The target is a rubredoxin-like domain-containing protein from Candidatus Lokiarchaeota.

Target sequence: MELTSIGIFDPSKEEGGGWDILKRADKDDCCYQKLILKDNKLKGAILFGDNKAMSFVYKKMEQDVTRQELMEILELYLYKCSNCGAEYDETKMEVLFKDLPEEWKCPNCKHSKEGFNKN

Starting minibinder sequence: SLKRKIMYKAAQMLDEGVKKIADQLEKSPSKILKIEIPAEGGYKLTFDIEAKGKNDFDATVKLN

All structures and binding outcomes described here are computational predictions, not measurements.

The first design, D15E+V18S+D58N, is predicted to bind worse than the starting binder. In the binder's first helix, Glu15 keeps the salt bridges to target Lys23 and Lys34 and the hydrogen bond to Tyr32, but no longer packs against Lys34 and Ile46. Ser18 touches target Phe9, where valine also reached Asp10. On the binder's third strand, Asn58 gains a hydrogen bond to the backbone of target Gly7. The lost packing may outweigh that gain, and the edits are dropped.

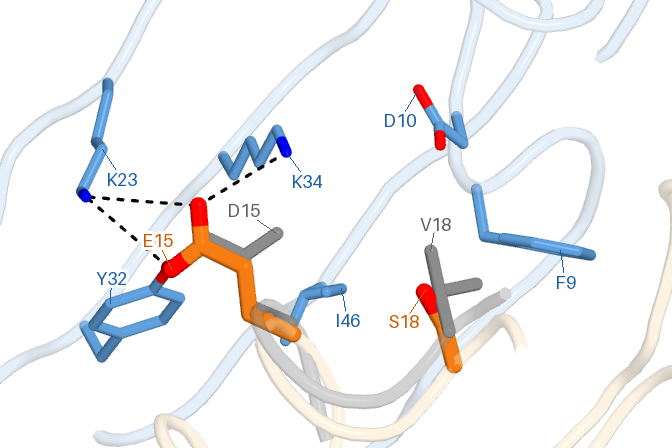
D15E and V18S near target Phe9, Lys23, Tyr32 and Lys34, with old side chains in gray, new ones in orange and target residues in blue. Only one of the repeated predictions is pictured each time, with dashes for its possible hydrogen bonds; the description keeps to bonds found in a majority of the models.

With R4I+Q12K+V18A, all in the first helix, predicted affinity decreases. Binder Arg4 donates hydrogen bonds to the backbone of target Asp29 and Cys30, which isoleucine cannot do, although it adds packing on Phe48. Lys12 rests on target Tyr32 as glutamine did, and the small Ala18 loses target Asp10. Either loss could matter, and the starting binder stays.

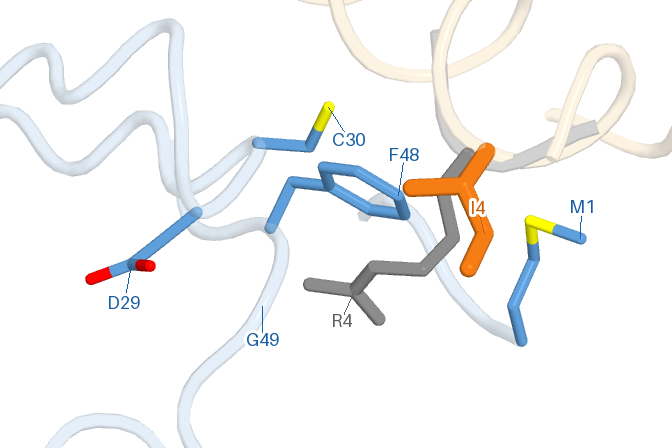
R4I with target Met1, Asp29, Cys30 and Phe48.

A59V leaves predicted binding about the same. Binder residue 59 lies in the third strand, which pairs with a target strand, and it bonds backbone to backbone with target Ser5. Valine keeps this bond and adds packing on Ser5 and Phe9. The extra contact brings no clear benefit, so alanine remains.

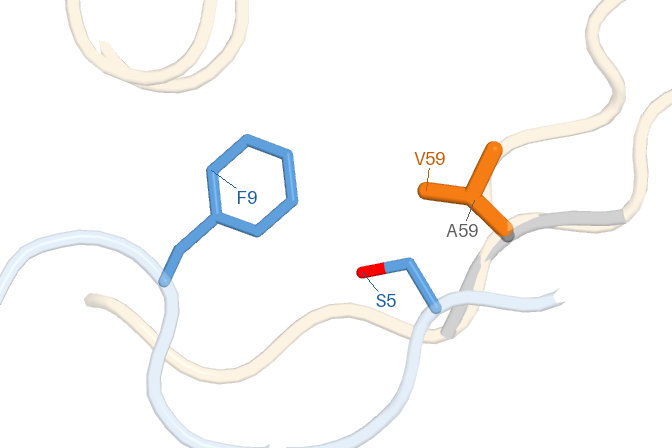
A59V beside target Ser5 and Phe9.

A59G also has a neutral predicted effect and is not kept. Glycine removes the side chain but preserves the hydrogen bond to target Ser5. This suggests that the position contributes mainly through its backbone, with little to choose among small, uncharged residues.

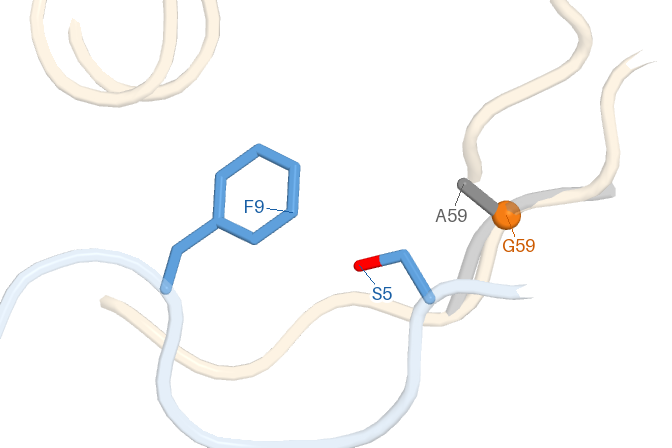
A59G beside target Ser5 and Phe9.

Q12L+V18K+K20I outperforms the starting binder in silico. Along the first helix, Leu12 offers a fully nonpolar side chain to the ring of target Tyr32. Lys18 keeps valine's packing on target Phe9 and Asp10, and its positive charge may suit the aspartate, although it also sits near target Lys34. Residue 20 has no lasting target contact before or after. Binder Leu14 gains a contact with target Ser5, while binder Asp15 loses its salt bridge to Lys23. No single edit can be credited, and all three pass into the best design so far.

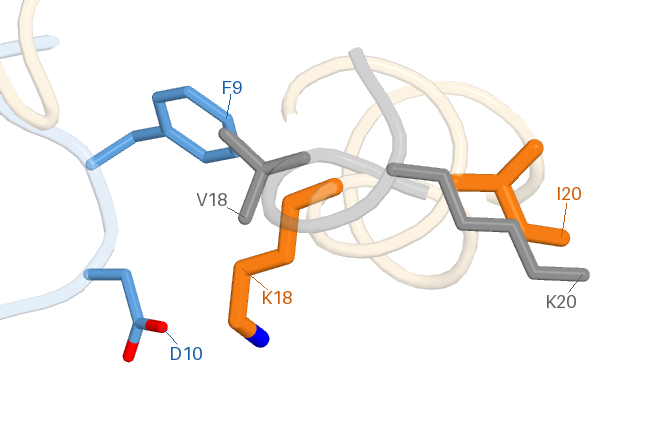
V18K and K20I, shown with target Phe9 and Asp10.

F57V is predicted to bind far worse than the best design so far, with no reliable placement on the target. In the binder's third strand, Phe57 bonds to the backbone of target Gly7 and packs against Phe9. A smaller side chain may leave Phe9 too poorly covered in these surroundings, so phenylalanine stays.

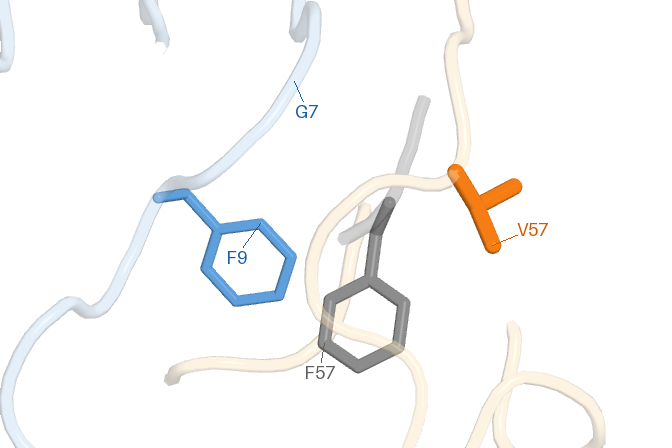
F57V with target Gly7 and Phe9.

For T46I, predicted affinity is essentially unchanged. This position in the binder's second strand has no steady hold on the target as either residue. Elsewhere, binder Tyr8 picks up target Phe48 and binder Asp23 forms a salt bridge with target Lys13, without a net benefit. The edit is set aside.

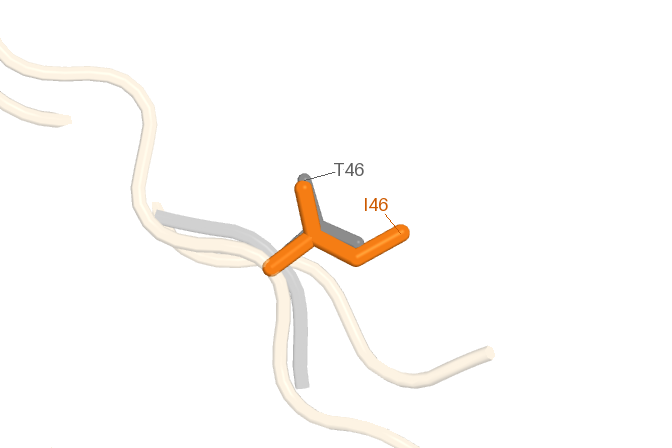
T46I, with no target residue close enough to draw.

The predicted effect of K5R is strongly negative. Lys5, in the binder's first helix, packs against target Cys30, whereas arginine only grazes it, and binder Leu14 loses target Ser5. The charge is conserved, and these small shifts do not explain so large a drop. Lysine is retained.

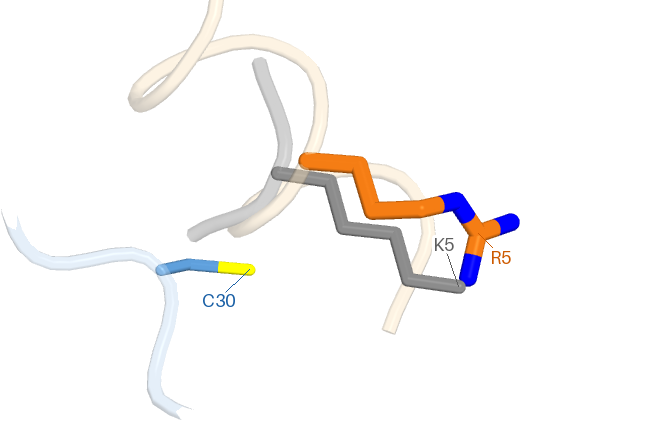
K5R next to target Cys30.

K5H is a much poorer predicted binder too, and is discarded. Histidine is shorter than lysine and mostly uncharged, so it may not reproduce the contact with target Cys30. The complex cannot be modelled with confidence, however, and the cause remains open.

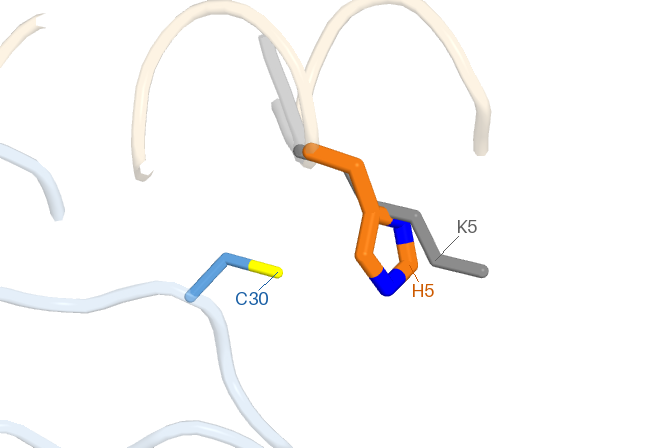
K5H next to target Cys30.

Y8E+A11V+L12Q underperforms badly in silico and yields no dependable binding mode. All three edits alter the face of the first helix that meets target Tyr32. Binder Tyr8 also spreads over target Asp26, Lys27, Cys30 and Cys31, and glutamate would replace that broad ring with a negative charge near an aspartate. Valine adds bulk where Ala11 fits against target Leu3, and Gln12 restores the starting residue. Losing the ring is a plausible cause, though it is not tested alone. None of these edits is kept.

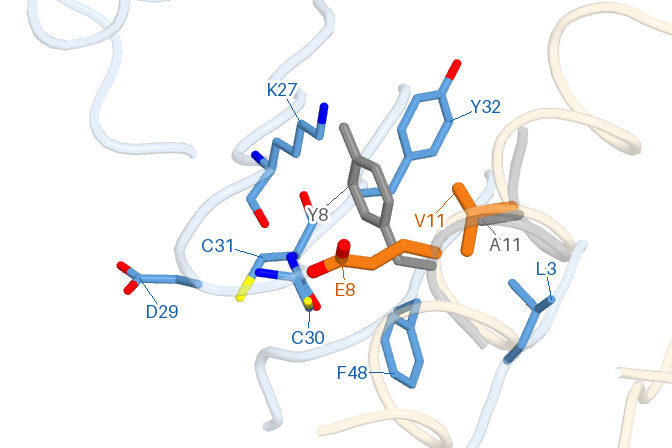
Y8E and A11V laid onto the earlier design's pose, with target Leu3, Lys27, Cys30 and Tyr32.

With K5R+A22L+F57V, predicted affinity increases. In the first helix, Ala22 had no steady target contact, but leucine reaches target Phe9 and Lys13. Binder Leu14 and Ile21 now pack on Phe9 as well. Val57 keeps the backbone bond to target Gly7 and the contact with Phe9, and Arg5 packs on target Cys30.

K5R and F57V were each strongly unfavorable alone, so the effect of an edit evidently depends on its company. One reading is that Leu22 completes a nonpolar pocket around Phe9, making a large residue at 57 unnecessary, but A22L is not tested by itself. The trio becomes part of the best design so far.

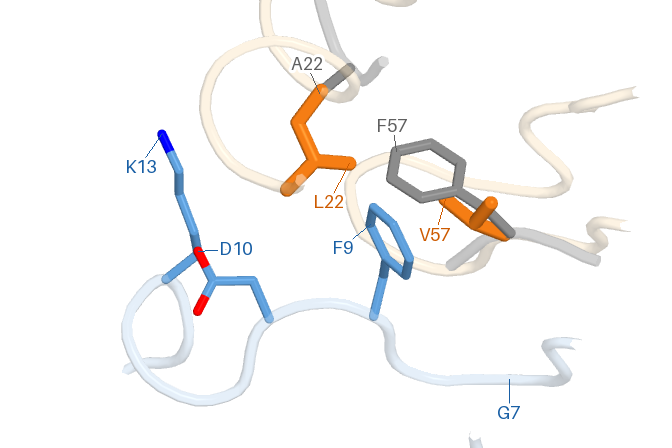
F57V and A22L with target Gly7, Phe9, Asp10 and Lys13.

A59D is predicted to bind much worse, and its position on the target is uncertain. This strand site facing target Ser5 accepted glycine and valine in the starting binder. Aspartate probably brings a charge that is costly to bury near target Phe9, and it is also a poor strand former. Alanine stays.

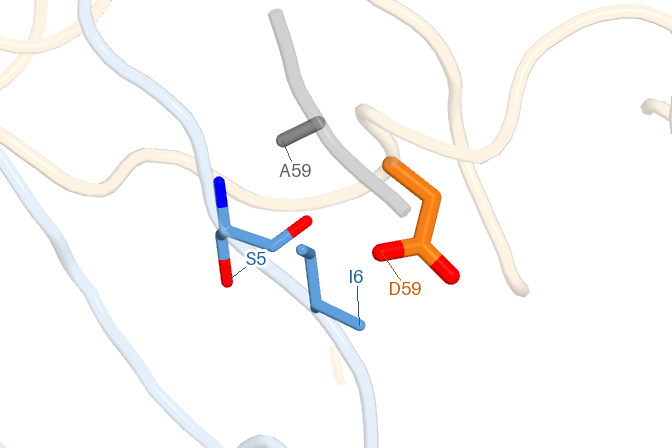
A59D laid onto the earlier design's pose, beside target Ser5 and Ile6.

A11V+K18N+L22E has a large negative predicted effect. Val11 adds target Phe48 to its contacts with Leu3 and Tyr32, but its helix neighbors give up ground: Tyr8 loses target Asp26 and Leu12 loses Tyr32. Asn18 and Glu22 make no lasting contact with the target, and binder Leu14 also leaves Phe9. Crowding at 11 and the loss of nonpolar cover over Phe9 could both contribute. The design is dropped.

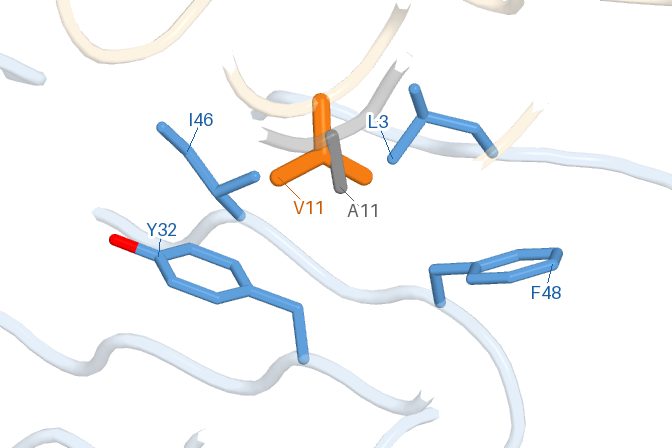
A11V among target Leu3, Tyr32, Ile46 and Phe48.

Predicted affinity decreases sharply for L12M+D15L+K62A, and no convincing complex emerges. Binder Asp15 forms a hydrogen bond to target Tyr32 and a salt bridge to Lys34, neither of which a leucine side chain can supply. Met12 is a milder change to the residue resting on Tyr32, and Lys62 in the third strand had no steady target contact. D15L is thus the likeliest cause, though it is not isolated. All three edits are left behind.

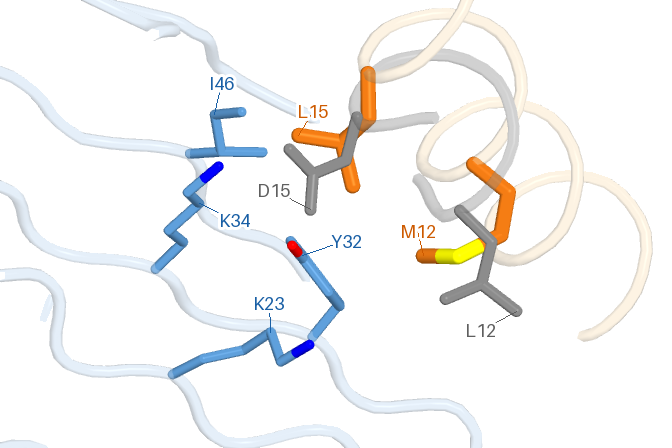
D15L and L12M with target Lys23, Tyr32, Lys34 and Ile46.

I21K is a poorer predicted binder than the best design so far. Ile21 in the first helix packs on target Phe9, while lysine makes no steady contact, and binder Lys18 also lets go of Phe9 and Asp10. New contacts from the third strand to target Gly7 and Glu2 do not compensate. This single edit supports the idea that Phe9 prefers nonpolar cover, and isoleucine remains.

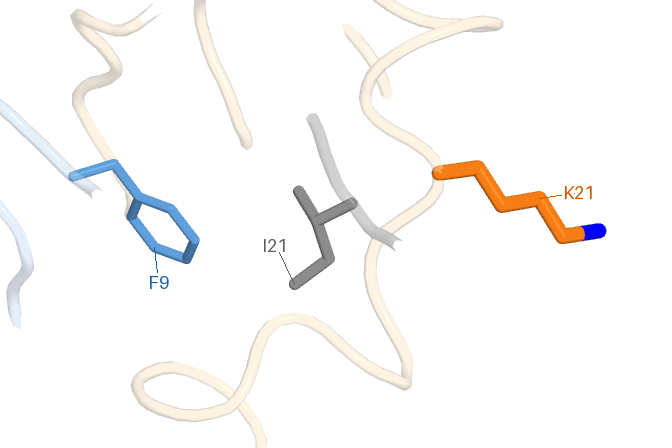
I21K near target Phe9.

N55G underperforms by a wide margin in silico, leaving the binding mode unresolved. Asn55 sits in the binder loop before the third strand. It bonds backbone to backbone with target Phe9 and also makes hydrogen bonds to Glu14 and the backbone of Asp10. Glycine removes the polar side chain and makes the loop more flexible, which probably loosens this end of the interface. Asparagine is kept.

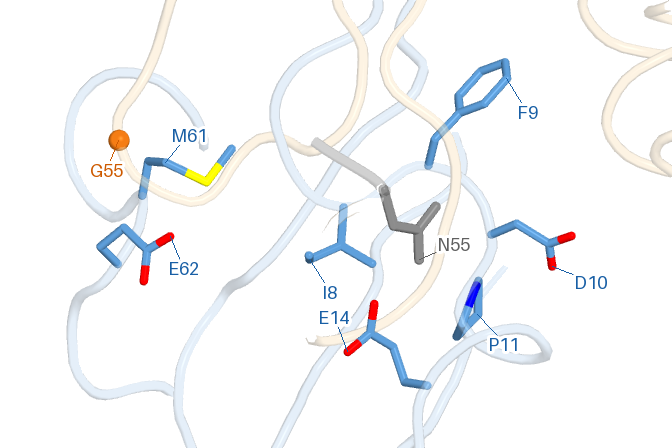
N55G laid onto the earlier design's pose, with target Phe9, Asp10 and Glu14.

Y8N+A59R+L63K is predicted to bind far worse, with no trustworthy pose. Asparagine is too small to cover the target patch from Asp26 to Tyr32 as binder Tyr8 does. Arg59 puts a long, charged side chain opposite target Ser5, where aspartate was also unfavorable. Leu63, near the end of the third strand, had no steady target contact. Either of the first two edits could account for the result, and none is carried forward.

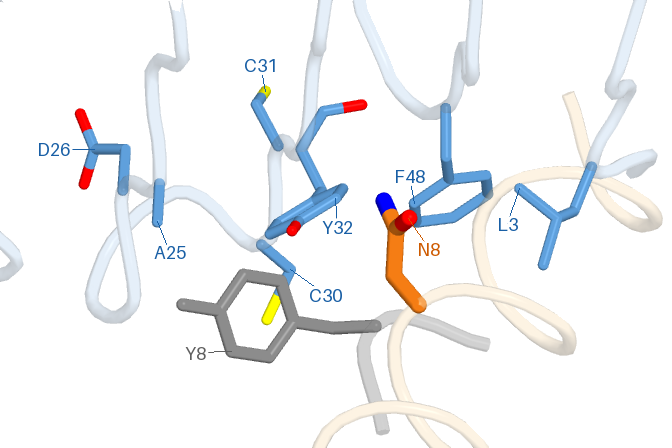
Y8N laid onto the earlier design's pose, with target Asp26, Cys30, Cys31 and Tyr32.

For D15E+K18Q+V57F, the predicted effect is strongly negative. Glu15 regains a salt bridge to target Lys23 but, as in the first design, gives up packing on Lys34 and Ile46. Gln18 keeps target Phe9 and loses Asp10. Phe57 makes the same contacts as valine, yet binder Leu14 and Ile21 leave Phe9, perhaps displaced by the larger ring now that Leu22 is present. The edits cannot be weighed separately, and the best design so far stands.

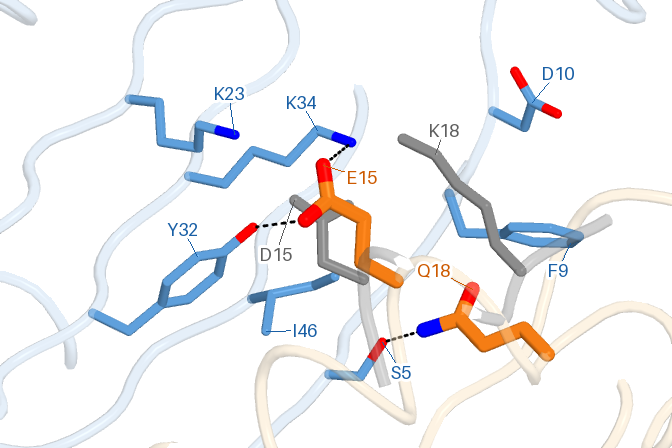
D15E and K18Q with target Phe9, Asp10, Lys23, Tyr32 and Lys34.

G17S is predicted to bind better and is kept. Neither glycine nor serine at this first-helix position makes steady contact with the target. Nearby, however, binder Lys19 gains a salt bridge to target Asp10 and a hydrogen bond to Ser12, and binder Thr60 now packs on target Glu2. The benefit is presumably indirect: replacing a flexible glycine may steady the helix and help position its side chains.

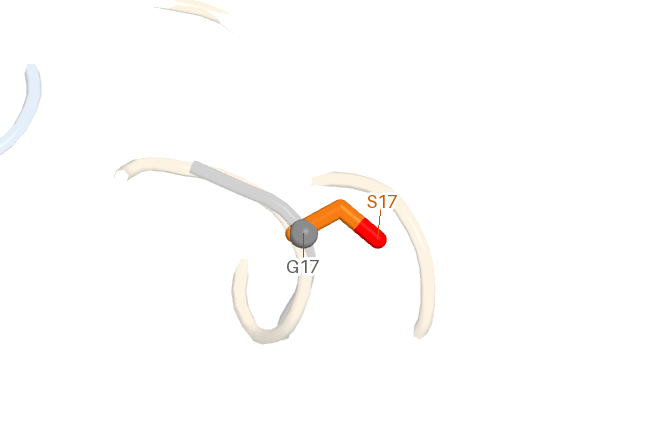
G17S, with no target residue close enough to draw.

This last design is the best overall. It carries K5R+Q12L+G17S+V18K+K20I+A22L+F57V, has a confidently modelled interface, and is predicted to bind far better than the starting binder.

Final minibinder sequence: SLKRRIMYKAALMLDESKKIILDQLEKSPSKILKIEIPAEGGYKLTFDIEAKGKNDVDATVKLN

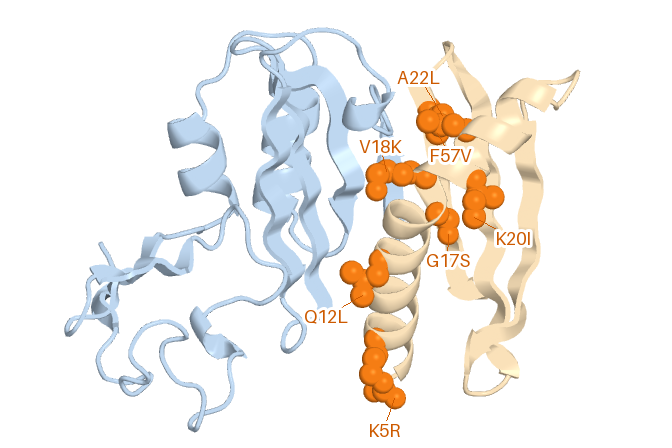
The whole final complex, with the target in pale blue, the binder in pale orange and the side chains that differ from the start as orange spheres.

The predictions favor a binder that holds this target with a helix and a strand together. Around target Tyr32, they favor the broad aromatic ring of binder Tyr8, a small Ala11, a nonpolar Leu12, and Asp15, whose short acidic side chain both packs and bonds to Tyr32 and Lys34. Binder Arg4 bonds to the target backbone at Asp29 and Cys30, and binder Met7 covers target Leu3 and Phe48. Most of these preferences are inferred from contacts and combined edits.

Around target Phe9, the predictions favor a nonpolar cluster of binder Leu14, Ile21, Leu22 and Val57, with Lys18 and Lys19 reaching target Asp10 and serine preferred to glycine at 17. Binder residues 57, 59 and 61 pair with the target backbone at Gly7, Ser5 and Leu3, so 59 can be small and uncharged, while Asn55 secures the adjoining loop.

Predicted binding suffers with a charge at binder position 21 or 59 or glycine at 55, and in every design that replaces Tyr8, Ala11 or Asp15. Positions 5 and 57 need to be judged in context, since Arg5 and Val57 are each unfavorable as lone edits and are favored only in the combination that includes Leu22.